User: The target is a RelE/ParE family toxin from a Bacteroidota type II toxin-antitoxin system: MMTISWSELAKIDYWDNIQYLEKEWTLAEVYGFIDKVDQLIDLLTKDNLTFKPTNYKNTYQVPVVKQITLFYRFENNTIELLRFWNNYQNLDSLSL

The starting binder is a nanobody: QLQLVESGGGLVQAGGSLRLSCTASGRAFVMGWFRQGPGKEREFVALINVRYDLTYYADSVKGRFTISRDNAKNTLYLQMNSLKSEDTAVYYCAAAERPGRLEKGYDYWGKGTRVTVSS

How does it sit?

Expert: All structures and outcomes here are computed predictions, not measurements. Numbering is sequential along each chain, with no antibody scheme.

The nanobody covers a mostly helical surface. Binder F29, V30, L47, N49, Y56 and L102 gather around target W15. Binder Y52 and L54 rest against target W6, binder R51 pairs with target D38, and binder P99 lies on target V30, Y31 and I34.

User: If the starting design acquires N49S/L54H, which way does binding move?

Expert: Downward, the prediction says. Binder N49 touches target W15, while L54 nestles among target W6, K11 and Y14. The variant has no reliable pose, but polar histidine may suit that aromatic patch less well than leucine.

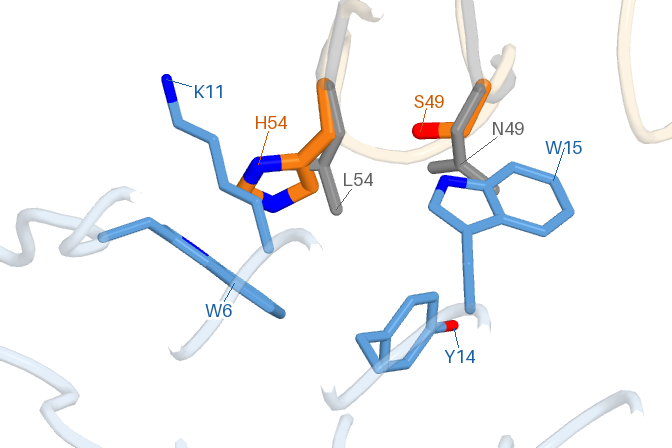
N49S/L54H is overlaid on the earlier pose by target W6, K11, Y14 and W15, with old side chains gray, new ones orange and target residues blue. The close-ups each come from a single predicted structure, whose polar contacts are dashed; the description keeps to bonds found in a majority of the models.

User: Does N49E/L54T make it a weaker binder?

Expert: Yes, a weaker binder is predicted, with uncertain placement. Glutamate brings a charge to a position beside target W15, and threonine offers target W6 and Y14 less hydrocarbon than leucine. Either could be responsible.

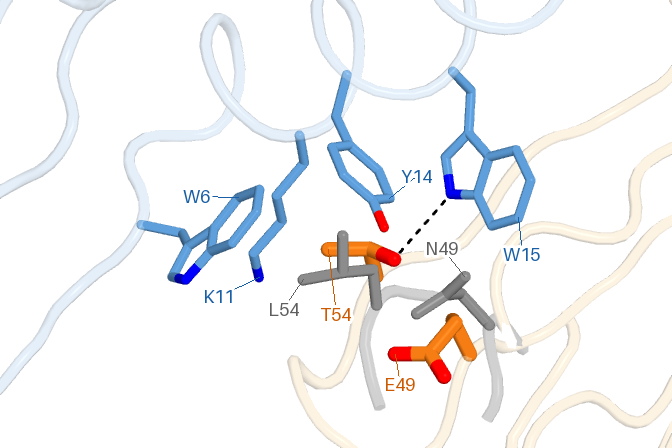
N49E/L54T appears with target W6, K11, Y14 and W15.

User: Is L54Y/R101S bad news for binding?

Expert: Yes, predicted binding suffers, and no dependable pose emerges. Binder R101 only grazes target E22, so I suspect the tyrosine, which may be too bulky for leucine's place.

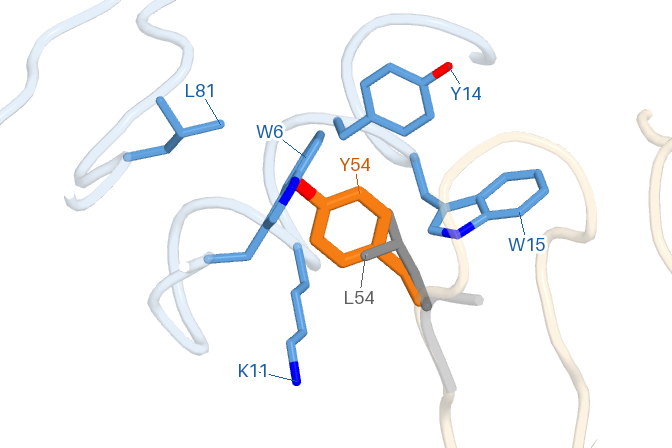
L54Y is overlaid on the earlier pose near target W6, K11 and Y14.

User: Where would Y52N/Y56L send binding?

Expert: Down, by prediction. Binder Y52 lies against target W6 and I41 and hydrogen-bonds to D38. Binder Y56 hydrogen-bonds to target W15 and the K11 backbone. The new contacts are uncertain, but neither replacement combines a ring with a polar tip.

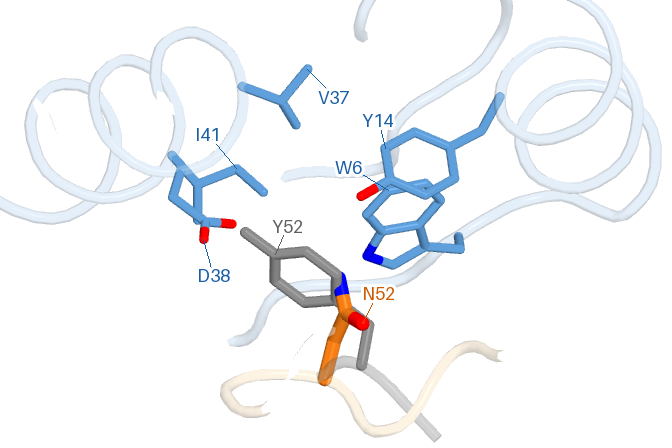
Y52N appears with target W6, D38 and I41.

User: Can you tell me whether R51N/R98W weakens it?

Expert: Yes, it is modelled as weaker, without a trustworthy pose. Neutral asparagine cannot reproduce the salt bridge from binder R51 to target D38. Binder R98 only brushes target L27, though a bulky tryptophan there could also matter.

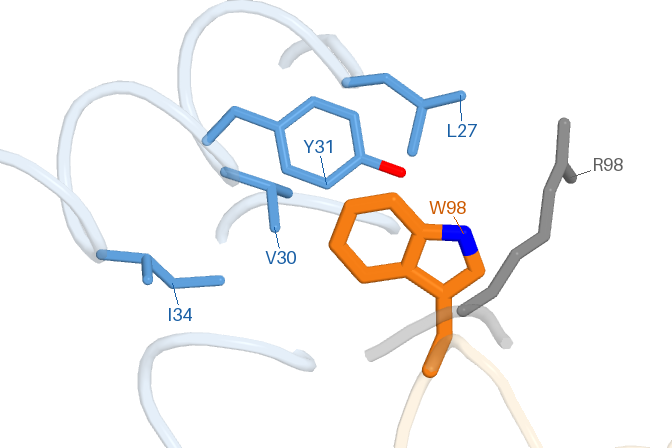
R98W is overlaid on the earlier pose near target L27, V30 and Y31.

User: Real talk, does L54Y/Y56E hurt?

Expert: Yes, computed binding suffers. The placement is unclear, but tyrosine may crowd target W6 and Y14, and glutamate removes the ring that covers target K11 and W15.

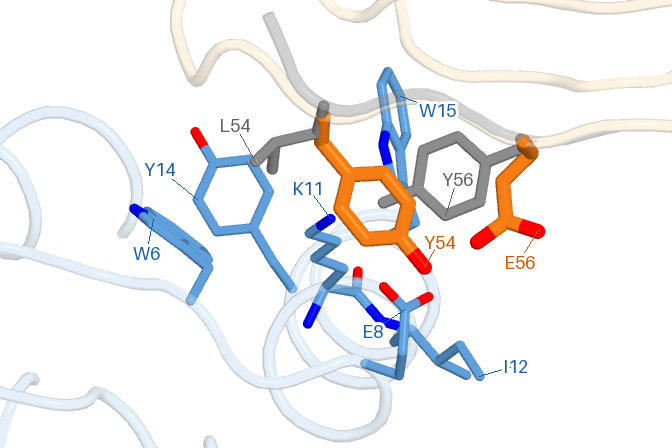
L54Y/Y56E is overlaid on the earlier pose near target W6, K11, Y14 and W15.

User: Suppose it acquires R51Y/R101H. Which direction?

Expert: Downward is the expectation, with no settled pose. Both edits remove arginines near acidic target residues, D38 and E22, so lost charge attraction is a plausible cause.

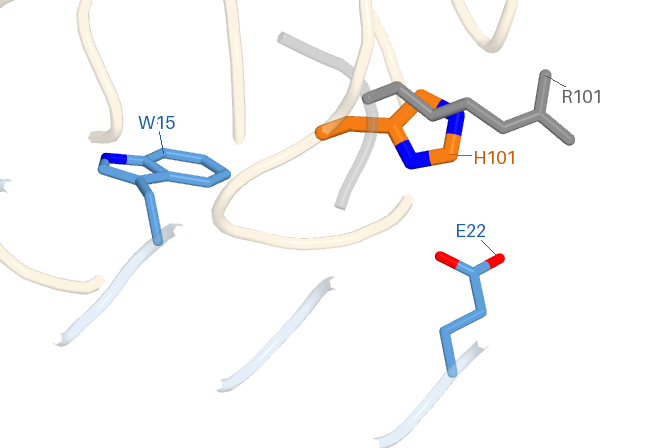
R101H is overlaid on the earlier pose near target W15 and E22.

User: Is Y52M/L54V a weaker binder?

Expert: Yes, predicted weaker, so the start remains the running best. The new contacts are unresolved, but methionine lacks the hydroxyl that binder Y52 offers target D38, and valine has less reach than leucine.

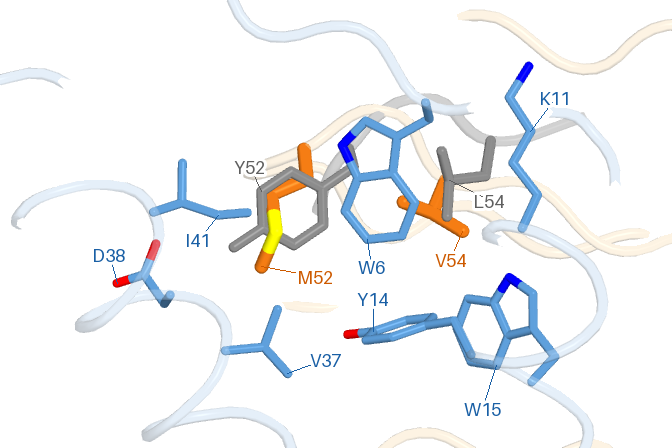
Y52M/L54V appears with target W6, Y14, D38 and I41.

User: Is F29R/R101W bad news?

Expert: No, good news: predicted binding rises, and this becomes the running best. Binder F29 lies on target W15, I18 and I34, whereas R29 forms salt bridges with target D35 and D38. Binder W101 replaces a glancing contact by covering target W15, I18, Q19 and E22, with a backbone hydrogen bond to E22.

The pose shifts too. Binder N49 gains target Y14 and binder R51 gains target D42, while binder V30 and L102 leave target W15. Charge meets acid and a ring meets hydrophobic surface, so either edit could be helping.

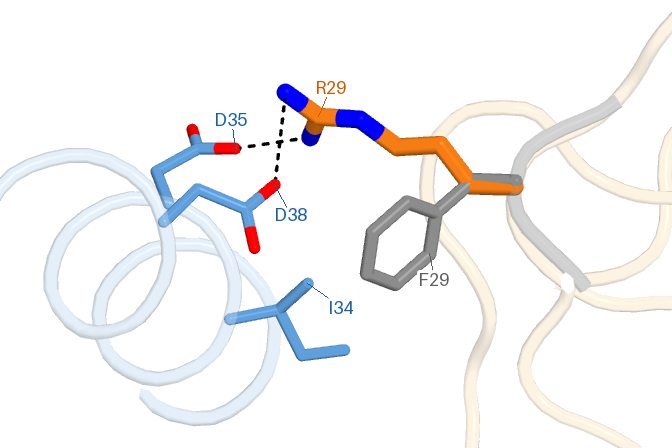
F29R appears near target I34, D35 and D38, with the old binder overlaid on the new pose.

User: If the running best acquires I48P/Y52K, where does binding go?

Expert: Sharply downward in the prediction, with no credible pose. Lysine gives up the ring against target W6 and I41. Binder I48 hardly reaches target W15, but proline could distort the nanobody's own strand.

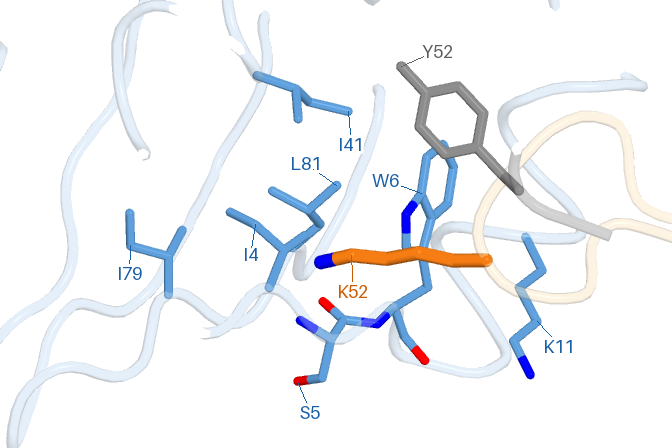
Y52K is overlaid on the earlier pose near target W6, K11 and I41.

User: I wonder whether L54K/Y56T weakens binding.

Expert: Yes, it is predicted to be far weaker, and cannot be placed reliably. Binder L54 now touches target W6, K11, Y14 and W15. Lysine there may repel target K11, while threonine removes the ring that binder Y56 sets against target W15.

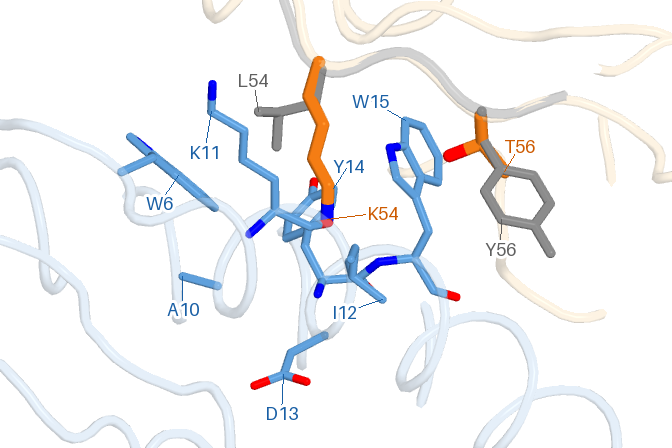
L54K/Y56T is overlaid on the earlier pose near target W6, K11, Y14 and W15.

User: Does R98G/W101P spell trouble?

Expert: No, it's neutral news: modelled binding stays about level, and the edits are not kept. Glycine drops binder R98's contact with target Y31, but P101 settles on target L27 and Y31. Binder L102 takes over target W15 and Q19 from the tryptophan, which may compensate.

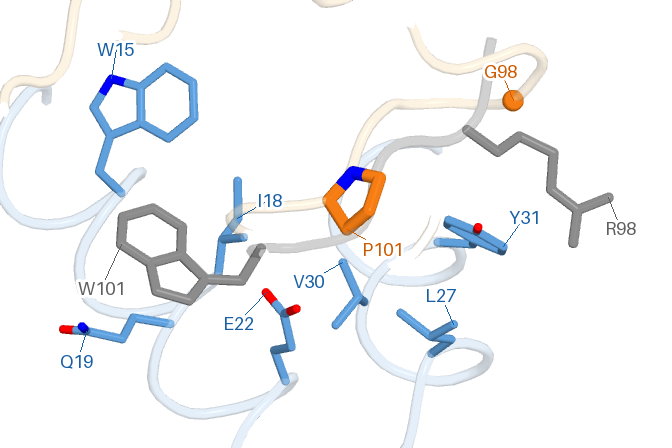
R98G/W101P appears with target W15, Q19, L27 and Y31.

User: Which way would R29N/L54V move it?

Expert: Probably nowhere; predicted binding stays flat and the running best stands. Binder N29 loses both salt bridges, while V54 retains target W6 and K11 and makes a backbone hydrogen bond to W15. New contacts from binder Y56 to target D16 and binder P99 to target W15 may offset the losses.

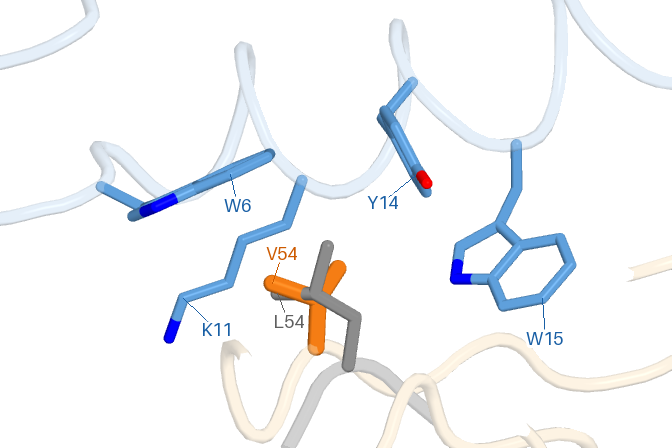
L54V appears with target W6, K11, Y14 and W15.

User: Does R29Y/L102H make it weaker?

Expert: Not weaker, just about equivalent in the prediction, so neither edit carries forward. Binder Y29 trades the salt bridges for contact with target I34 and a hydrogen bond to D38. Binder H102 leans on target E22 and hydrogen-bonds to it, replacing a backbone bond. Binder N49 loses target Y14 and W15, and the exchanges seem to balance.

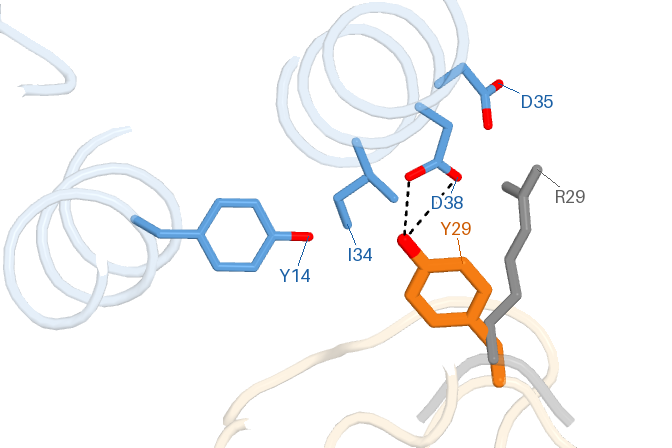
R29Y appears with target I34, D35 and D38.

User: Real talk, is N49I/P99Q bad for binding?

Expert: No, computed binding rises, making this the running best. Binder I49 stays against target Y14, giving up asparagine's hydrogen bond there and its contact with W15. Binder position 99 moves from target I34 to Y31, adding a backbone hydrogen bond, and binder Y56 regains its bond to the target K11 backbone. Some other contacts with target W15 and Y31 disappear. A greasier neighbor for Y14 or a freer loop could explain the gain.

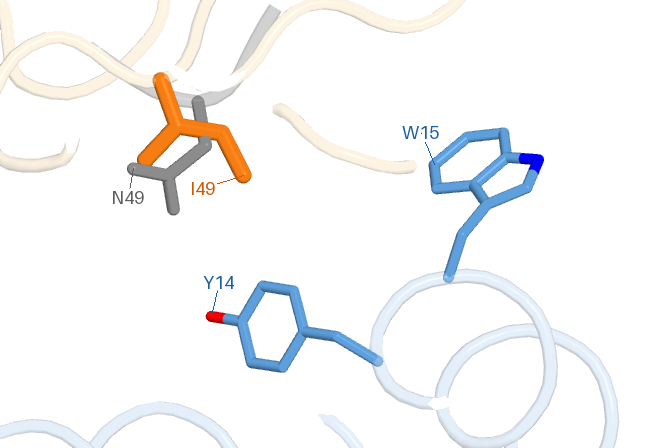
N49I appears with target Y14 and W15.

User: And if the running best picks up R51K/L54I?

Expert: Predicted binding moves upward, and both edits carry forward. Binder K51 keeps the salt bridge to target D42, and I54 keeps target W6 and K11, so their own contacts don't explain it. The benefit may lie elsewhere: binder G100 gains a backbone hydrogen bond to target Y31, and binder L102 reaches target V30.

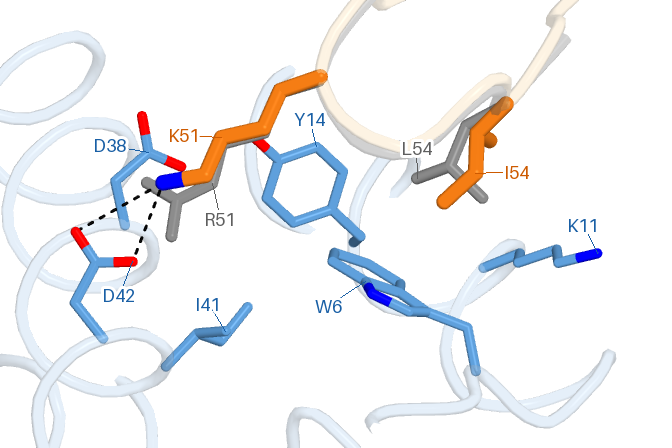
R51K/L54I appears with target W6, K11 and D42.

User: Would Y56W/G100Y weaken it?

Expert: Yes, much weaker binding is expected, with no convincing pose. Binder Y56 fits against target K11, Y14 and W15, and tryptophan is larger and lacks its hydroxyl. Replacing binder G100 with tyrosine may also crowd the loop at target Y31.

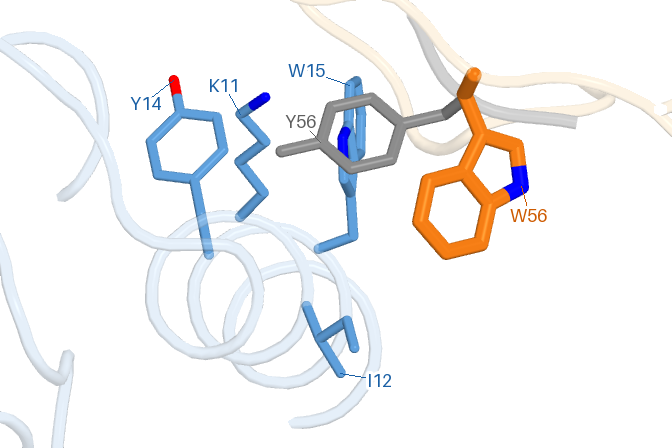
Y56W appears with target K11, Y14 and W15.

User: Is Y52L/G100V bad news?

Expert: Yes, predicted binding suffers badly, and the placement is uncertain. Leucine cannot supply tyrosine's hydrogen bond to target D38, and valine may prevent the backbone shape that lets glycine bond to target Y31.

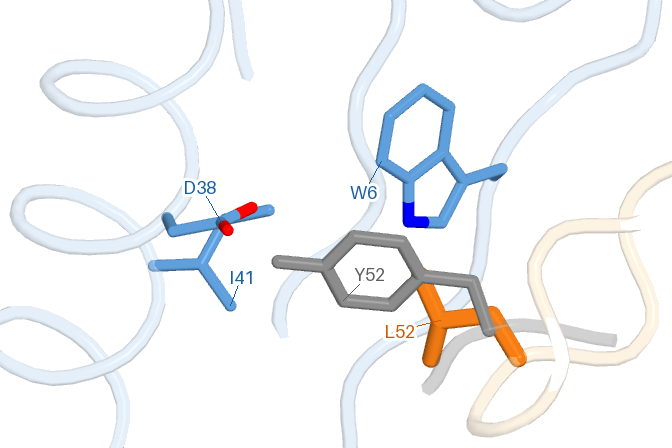
Y52L is overlaid on the earlier pose near target W6, D38 and I41.

User: Where would binding head with G100V/W101R?

Expert: Steeply downward, as modelled. Binder V100 loses the bond to target Y31 and only skims I34. Binder W101, by now nestled among target Y14, W15, I18 and I34, gives way to an arginine that pairs with target E22 and touches L27 and V30. Binder K104 also pairs with target E22, while binder R29 loses target D35. The new salt bridges apparently cannot make up for the lost fit.

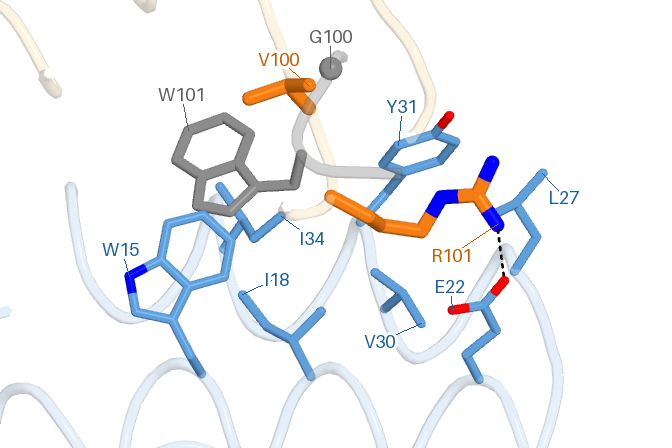
G100V/W101R appears with target W15, E22, L27, Y31 and I34.

User: Which design ranks highest overall?

Expert: The one carrying F29R/N49I/R51K/L54I/P99Q/R101W: QLQLVESGGGLVQAGGSLRLSCTASGRARVMGWFRQGPGKEREFVALIIVKYDITYYADSVKGRFTISRDNAKNTLYLQMNSLKSEDTAVYYCAAAERQGWLEKGYDYWGKGTRVTVSS

Its predicted binding is far better than the start's, with moderate confidence in the modelled interface.

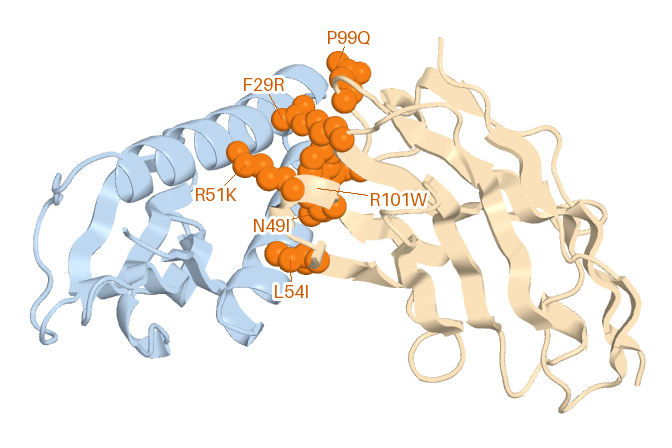
The whole final complex shows the target in pale blue, the binder in pale orange and side chains differing from the start as orange spheres.

User: What does this target want from a binder?

Expert: The edits come in pairs, so preferences at single positions are inferences. The predictions favor positive binder residues facing the acidic stretch: R29 for target D35 and D38, and K51 for target D42. They also favor hydrophobic cover for target Y14, W15, I18 and I34 from binder W101, with binder I49 alongside. Positions 29 and 101 allow some latitude when other contacts rearrange.

At binder position 54, they favor a branched aliphatic side chain against target W6 and K11. At 52 and 56 they favor tyrosines, which combine ring packing with hydrogen bonds to target D38 and the K11 backbone. Beside target Y31, they favor binder Q99 followed by glycine.

They argue against replacing either tyrosine, putting polar, charged or aromatic residues at binder position 54, or adding bulk at binder G100. Every variant that does so is predicted to bind more weakly.